# Side-chain swaps in an antibody Fv against a cupin barrel protein

The target is a Cupin 2 conserved barrel domain protein from Thermaceae.

Target sequence: MKLHLIRLCKAQGEARFPGVEGFRAYYLQKPEDVHEPRMYLVLEGEVVVDLPEGNYLHLRRGEAAYLPAEHKITPIDPSVVAVWKP

Starting Fv sequence: VH: EVQLVQSGAEVKKPGESLKISCKGSGYTFTSYFIGWVRQMPGKGLEWMGDITPKASRAFYSEKFKVQVTISADKSISTAYLQWSSLKASDTAMYYCARLAESPSPVFDYWGQGTLVTVSS VL: DIVMTQTPLSLSVTPGQPASISCRSSQSLTYNDILRYLHWYLQKPGQSPQLLIYEGSNRFEGVPDRFSGSGSGTDFTLKISRVEAEDVGVYYCMQGLQTPLTFGQGTKVEIK

Co-folded model of the target and the binder:
């Protein structure tokens, strides 16, 4: 099954593959507090991830990061983000 | 040409407030973070923090987090660094600089610097 | 925090001779020799810093080809093949891998 993740996320907010756990793409328009480890890939737009102890990462299209538990992801622009639970 | 033009030198007394500015031109201001770097007299460079003007979101080095406020007004392509109560130890040169693209944040263009002198 | 250590802290060079400045980081600043999170700046006397070399080895626009950067892992080098009078100033390395962004303590280059 081939999905156009960006079109689906913009049209319906997210995209998942039937029977595939731990992966989704979604349209990130507001800050989100996350309490578990995640791996992100930015497909469109750009985000900032706040980390403990005042650290941060700036992720743009084509960039990915493995994030520990306890982070906040904020869109600088409305963004399409693929996310994996490790 | 990309330019960052900073406000002029300041002579202040301890306890006074101050807001210095950094105006960007020659590029899309909202496409880049703007960082602030301190250089104390005769010393090296220290990253103080930066801001994404598009989202008006500032980030701070822990050393400076409670001492200064970083802000921006994207309508006039200007970033600001401000103190509510200056100390003599704030005497330094302050640079703004543009953070270029990932994956490797780098200060590609710098302002001319604003000398802040705080003395009794 | 990533600590950046420069050597030497001061360097006196005869005009036309080469110069070499080392920068060592407390953590690796490379990924598979493709990504290098290390940059070099020059602050000439009385001036603001200016970018010389980004991502380990790329010269910024307008930087003469007598400047070159190399290295990987935790060890990086800036070389000037023939020092000119306009190269006088303080050279700083900076890591861009993670916040807080940190600089080396600087290397002052003088003409003797």
């Amino acid at each position: 099954m081939k999905l156009h993740l960006i079109r689906l996320c913009k049209a319906q907010g997210e995209a998942r593959f039937p029977g595939v756990e731990g992966f989704r793409a979604y349209y990130l328009q507001k800050p989100e507090d996350v309490h578990e480890p995640r791996m992100y890939l930015v497909l469109e737009g750009e985000v900032v991830v706040d980390l403990p102890e005042g650290n941060y990462l700036h992720l743009r299209r084509g960039e990915a990061a493995y994030l520990p538990a306890e982070h906040k992801i904020t869109p600088i622009d409305p963004s399409v983000v693929a996310v994996w639970k490790p | 040409e990309v330019q960052l033009v900073q406000s002029g030198a300041e002579v202040k007394k301890p306890g006074e407030s101050l807001k210095i500015s950094c105006k960007g031109s020659g590029y899309t201001f909202t496409s880049y973070f703007i960082g602030w770097v301190r250089q104390m007299p005769g010393k090296g460079l220290e990253w103080m923090g930066d801001i994404t003007p598009k989202a008006s979101r500032a980030f701070y080095s822990e050393k400076f987090k409670v001492q200064v406020t970083i802000s921006a007004d994207k309508s006039i392509s200007t970033a600001y660094l401000q103190w509510s109560s200056l100390k003599a130890s704030d005497t330094a040169m302050y640079y703004c600089a543009r953070l270029a693209e990932s994956p490797s944040p780098v200060f590609d263009y710098w302002g001319q610097g604003t000398l802040v002198t705080v003395s009794s | 925090d990533i600590v950046m250590t420069q050597t030497p802290l001061s360097l006196s060079v005869t005009p036309g001779q080469p110069a070499s400045i080392s920068c060592r980081s407390s953590q690796s600043l490379t990924y598979n020799d493709i990504l290098r999170y290390l940059h070099w700046y020059l602050q000439k006397p009385g001036q603001s810093p200016q970018l010389l070399i980004y991502e380990g080895s790329n010269r910024f626009e307008g930087v003469p080809d007598r400047f070159s950067g190399s290295g990987s892992g935790t060890d990086f080098t800036l070389k000037i093949s023939r020092v000119e009078a306009e190269d006088v100033g303080v050279y700083y390395c900076m890591q861009g891998l993670q916040t807080p962004l940190t600089f080396g303590q600087g290397t002052k280059v003088e003409i003797k």

All structures and binding outcomes here are computed predictions, not experimental measurements.

## The surface around target Ile76 and Tyr56

The first trial swaps H:Ala55 to Gly and H:Ala100 to Leu (H: and L: mark the binder's heavy and light chains, each numbered sequentially). H:Ala55, in CDR-H2, grazes target Ile76, while H:Ala100, in CDR-H3, has no consistent partner. Scoring the pair suggests poorer binding, so the starting design remains the incumbent, the best design so far. The variant has no reliable bound model. Glycine may loosen its loop, or leucine may crowd CDR-H3, but their effects cannot be separated.

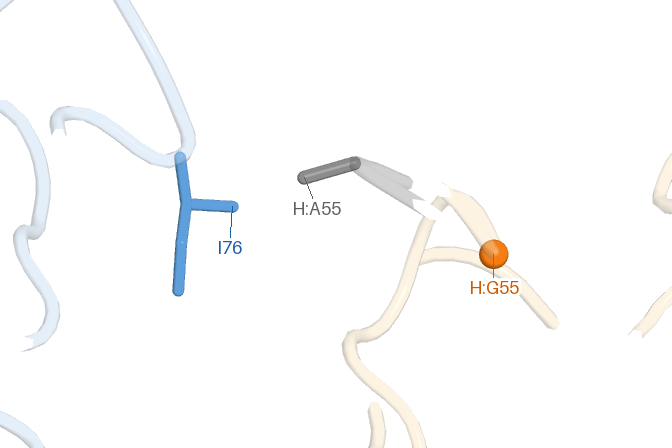
H:Ala55 to Gly is overlaid on the incumbent's pose beside target Ile76, with the old residue gray, the new one orange and the target blue. These views use one predicted model apiece and draw its polar contacts as dashes; the text goes by what most predictions agree on, which may be fewer bonds.

The next trial swaps H:Phe33 to Asn in CDR-H1, where the ring rests against target Tyr56, His58 and Ile76. In this variant, the predicted interaction is weakened. No dependable pose emerges, probably because a small polar amide cannot cover the same largely nonpolar surface.

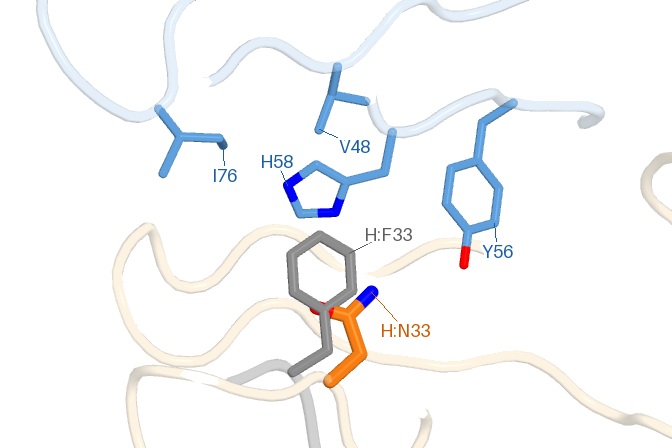
H:Phe33 to Asn is shown with target Val48, Tyr56, His58 and Ile76.

The third trial combines H:Ala55 to Glu with L:Pro100 to Gly in CDR-L3. The original residues lightly touch target Ile76 and Asn55, respectively. If both swaps are made, binding is likely to be poorer. The Fv cannot be placed with confidence. A charge beside isoleucine could be unfavorable, as could the flexibility that comes with losing proline.

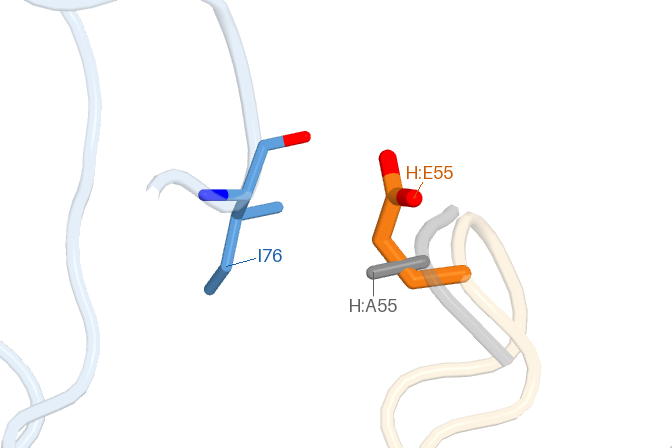
H:Ala55 to Glu is shown beside target Ile76.

H:Asp50 to Leu replaces a CDR-H2 residue that lies against target Tyr56 and hydrogen-bonds to it. Scoring this swap suggests poorer binding, and the bound arrangement is uncertain. Leucine is broadly similar in shape but its side chain cannot accept a hydrogen bond, which points to the polar interaction as the important one.

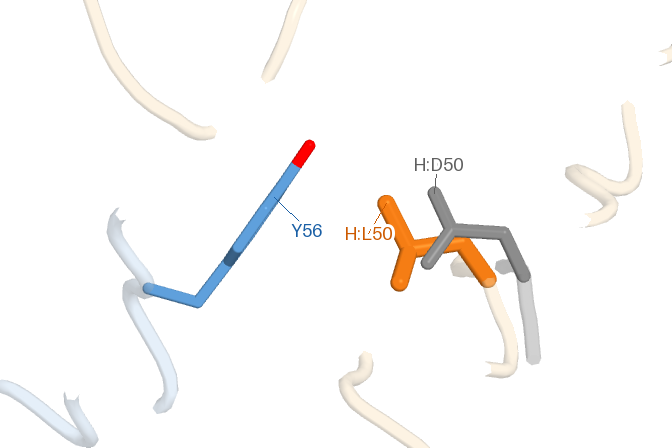
H:Asp50 to Leu is shown with target Tyr56.

## The target strand bearing Val48 and Asp50, and its neighbors

H:Phe59 to Tyr adds a hydroxyl to a CDR-H2 ring that contacts target Val48 and Tyr56. In this variant, the modelled interaction is roughly preserved, and the incumbent stays. Tyrosine keeps both contacts and also meets target Asp50, forming a hydrogen bond. Nearby, H:Arg57 gains contact with target Thr74 but approaches the like charge of target Lys72, which may offset the gains.

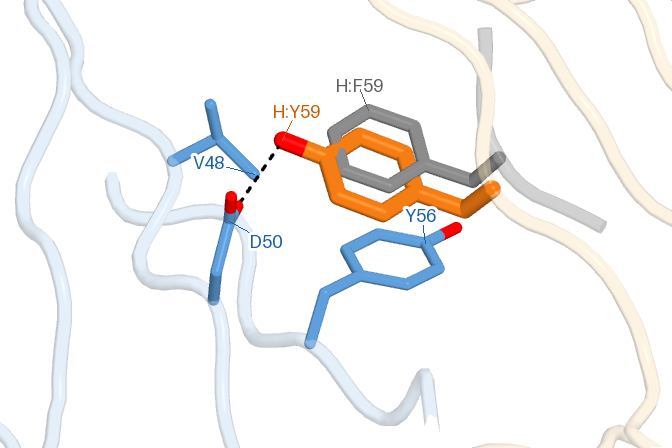
H:Phe59 to Tyr is shown with target Val48, Asp50 and Tyr56.

The sixth trial pairs H:Thr52 to Asn with H:Ser102 to Arg. The CDR-H2 threonine sits against target Ile76, and the CDR-H3 serine skims target Arg60 and Glu63. With these swaps, binding is expected to be poorer. No trustworthy complex is obtained. Asparagine may be too polar for the isoleucine, or arginine may be repelled by target Arg60.

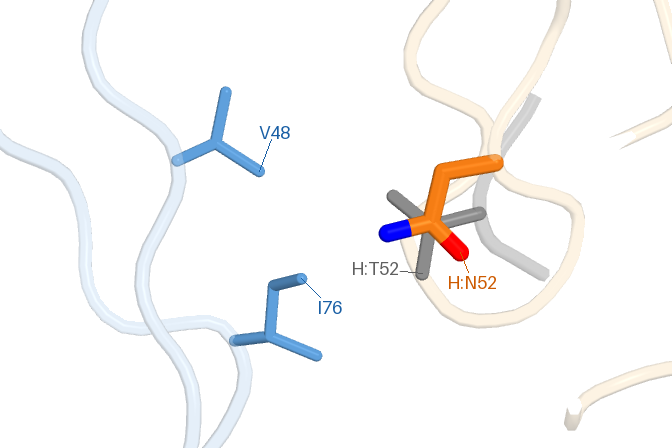
H:Thr52 to Asn is shown with target Val48 and Ile76.

H:Phe33 to Trp enlarges the ring that meets target Tyr56, His58 and Ile76. Scoring suggests essentially unchanged binding, and the swap is not kept. Tryptophan retains target Tyr56 and His58 but exchanges Ile76 for Val48, while H:Lys54 gains a salt bridge to target Glu46. Set beside the asparagine result, this suggests that the position needs a broad aromatic face, which either ring supplies.

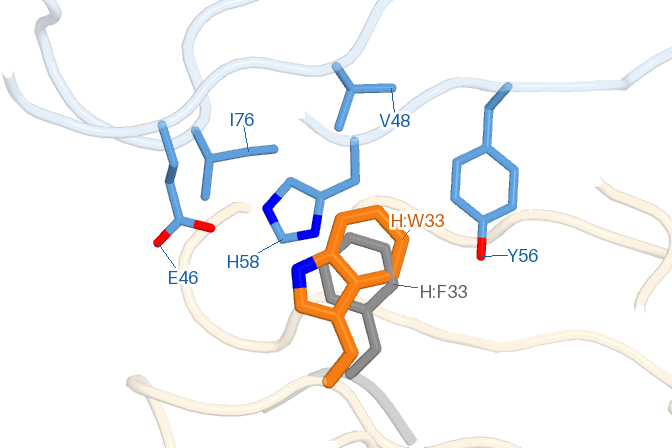
H:Phe33 to Trp is shown among target Glu46, Val48, Tyr56, His58 and Ile76.

The next trial makes two CDR-H2 swaps, H:Arg57 to Tyr and H:Phe59 to Val. The arginine forms a salt bridge with target Asp50, and the phenylalanine covers target Val48 and Tyr56. In the double variant, the computed interaction is weakened, with no convincing pose. Loss of the charge pair, the ring or both could be responsible.

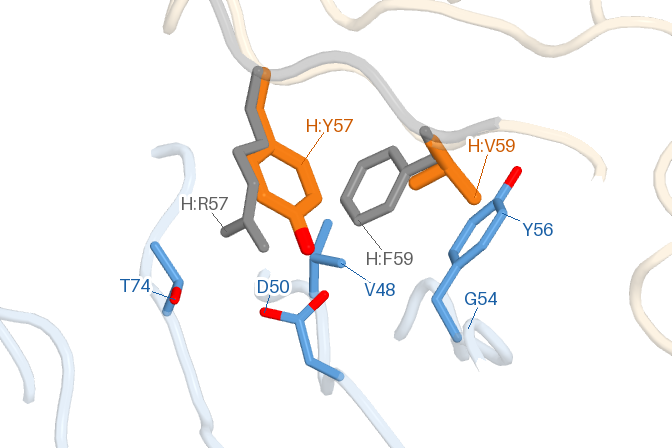
H:Arg57 to Tyr and H:Phe59 to Val are overlaid on the incumbent's pose near target Val48, Asp50, Gly54, Tyr56 and Thr74.

## Polar contacts at target Tyr56, Asp50 and Arg60

H:Asp50 to Phe and L:Thr99 to Leu alter two residues that touch and hydrogen-bond to target Tyr56. The threonine, in CDR-L3, bonds to its backbone and also to target Asn55. If both swaps are made, binding is likely to be poorer. The new contacts cannot be assigned reliably, but neither replacement has a polar side chain to maintain those bonds, a plausible cause.

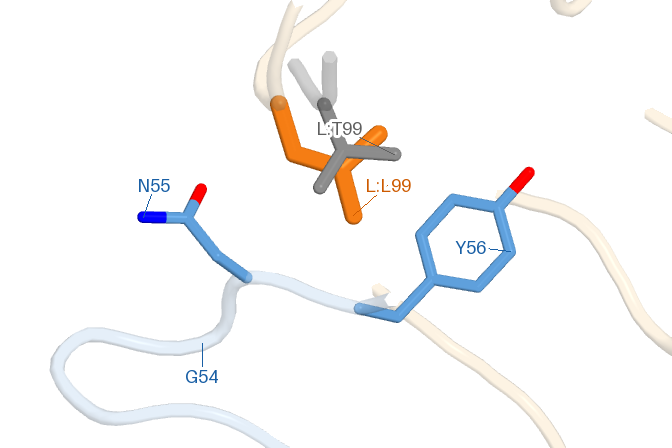
L:Thr99 to Leu is shown with target Gly54, Asn55 and Tyr56.

The tenth trial swaps H:Arg57 to Lys and H:Ala100 to Gly. The arginine pairs with target Asp50, whereas the alanine makes no lasting contact. Scoring the pair suggests better binding, and this variant becomes the incumbent. Lysine keeps the salt bridge and lies against target Val48 and Thr74, while H:Gly100 and H:Ser102 gain backbone hydrogen bonds to target Arg60. Lysine may fit more closely, and glycine may let CDR-H3 settle toward the target, but neither swap is tested alone.

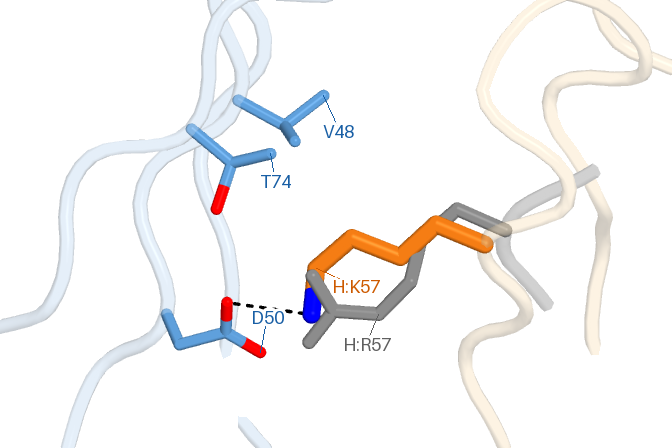
H:Arg57 to Lys is shown with target Val48, Asp50 and Thr74.

On this new background, H:Asp50 to Tyr replaces the carboxylate that hydrogen-bonds to target Tyr56. In this variant, the predicted interaction is greatly weakened, and no credible pose is found. Tyrosine can form hydrogen bonds, so this result and the leucine trial together suggest a need for a short polar group, perhaps specifically a charged one.

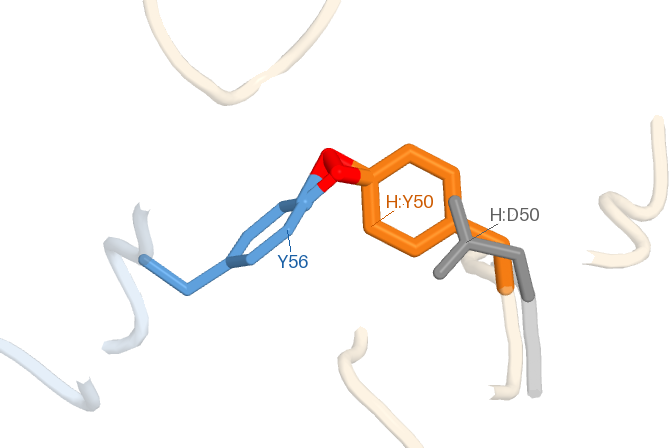
H:Asp50 to Tyr is shown beside target Tyr56.

The next trial joins H:Phe59 to Gln with H:Ser102 to Ile. The ring contacts target Val48 and Tyr56, and the serine now has its backbone bond to target Arg60. If these swaps are made, binding is likely to be much poorer. The Fv's placement is unresolved. Glutamine may forfeit packing that phenylalanine and tyrosine both provide, and branched isoleucine may distort CDR-H3.

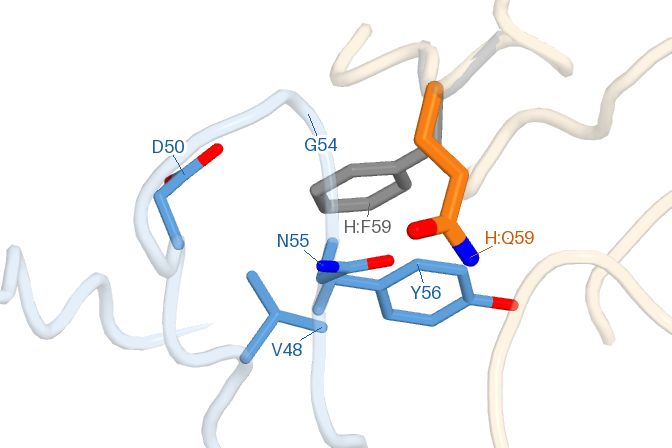
H:Phe59 to Gln is overlaid on the incumbent's pose with target Val48, Asp50, Gly54, Asn55 and Tyr56.

H:Phe33 to Glu is then combined with H:Asp50 to Tyr. In the incumbent, the ring spans target Val48, Tyr56, His58 and Ile76, and the aspartate bonds to target Tyr56. Scoring suggests far poorer binding, without a reliable structure. A charge probably suits the ring's site badly, but the tyrosine swap alone already gives a large predicted loss, so glutamate's share is unknown.

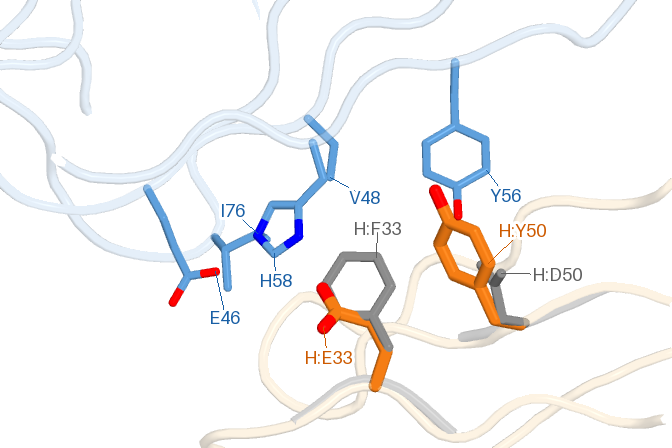
H:Phe33 to Glu and H:Asp50 to Tyr are overlaid on the incumbent's pose with target Glu46, Val48, Tyr56, His58 and Ile76.

## The target's Ile76 loop and the CDR-H3 edge

H:Ala55 to Leu lengthens a side chain that only brushes target Ile76. In this variant, the predicted interaction is greatly strengthened, and the swap joins the incumbent. Leucine now packs against the isoleucine, although H:Lys54 loses its packing with target Asp77 and H:Lys57 with target Thr74. Burial of nonpolar surface probably outweighs those losses. This fits the glycine and glutamate results at the same position, though each involves a second swap.

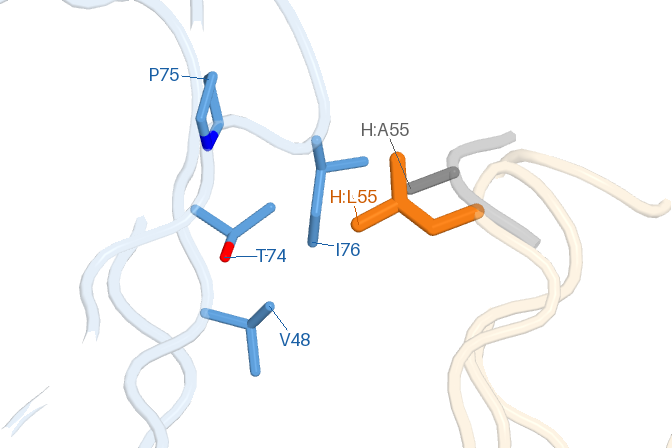
H:Ala55 to Leu is shown with target Val48, Thr74, Pro75 and Ile76.

H:Thr52 to Val is tried together with H:Pro103 to Tyr. The threonine now makes only glancing contact with target Ile76, as does the CDR-H3 proline with target Arg60 and Glu63. If both swaps are made, binding is likely to be better, and both are kept. Valine settles against target Ile76, H:Phe59 gains contact with target Asp50, and tyrosine remains as peripheral as proline. Replacing threonine's hydroxyl with a methyl plausibly suits the isoleucine, but the tyrosine may contribute in ways the contacts do not explain.

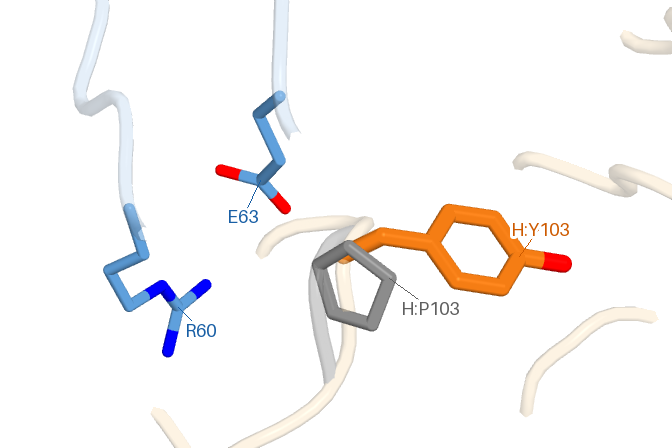
H:Pro103 to Tyr is shown with target Arg60 and Glu63.

## The interface as a whole

The best design carries H:Thr52 to Val, H:Ala55 to Leu, H:Arg57 to Lys, H:Ala100 to Gly and H:Pro103 to Tyr. Its interface is modelled with confidence, and it is predicted to bind far better than the starting design.

Final Fv sequence: VH: EVQLVQSGAEVKKPGESLKISCKGSGYTFTSYFIGWVRQMPGKGLEWMGDIVPKLSKAFYSEKFKVQVTISADKSISTAYLQWSSLKASDTAMYYCARLGESYSPVFDYWGQGTLVTVSS VL: DIVMTQTPLSLSVTPGQPASISCRSSQSLTYNDILRYLHWYLQKPGQSPQLLIYEGSNRFEGVPDRFSGSGSGTDFTLKISRVEAEDVGVYYCMQGLQTPLTFGQGTKVEIK

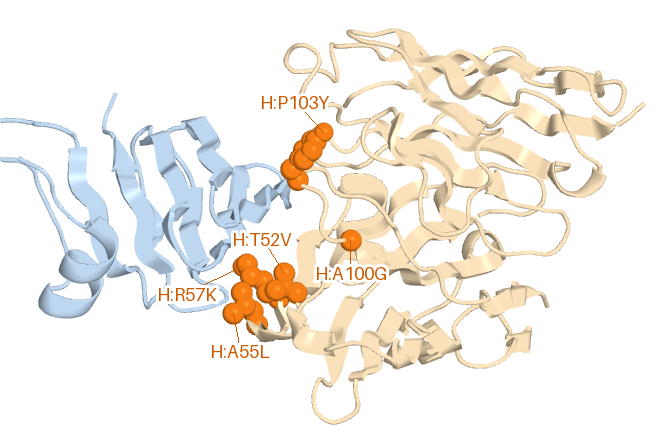
The final complex shows the target in pale blue, the binder in pale orange and the side chains that differ from the start as orange spheres.

The predictions favor a binder that surrounds target Tyr56 and Ile76. Target Tyr56 is best served by aromatic rings at H:33 (Phe or Trp) and H:59 (Phe or Tyr), together with the compact hydrogen-bonding residues H:Asp50 and L:Thr99. Target Ile76 favors aliphatic neighbors, most clearly H:Leu55 and possibly H:Val52.

Around this center, the favored design sets positive charges against target carboxylates, H:Lys54 with Asp77 and H:Lys57 with Asp50. CDR-H3 meets target Arg60 through a backbone bond from H:Ser102, perhaps helped by glycine at H:100.

The predictions argue most directly against a nonpolar or bulky residue at H:50 and a small polar one at H:33. Paired swaps add more tentative warnings against losing the ring at H:59, the charge at H:57 or the hydroxyl at L:99, against glycine or glutamate at H:55, and against larger side chains at H:100 and H:102.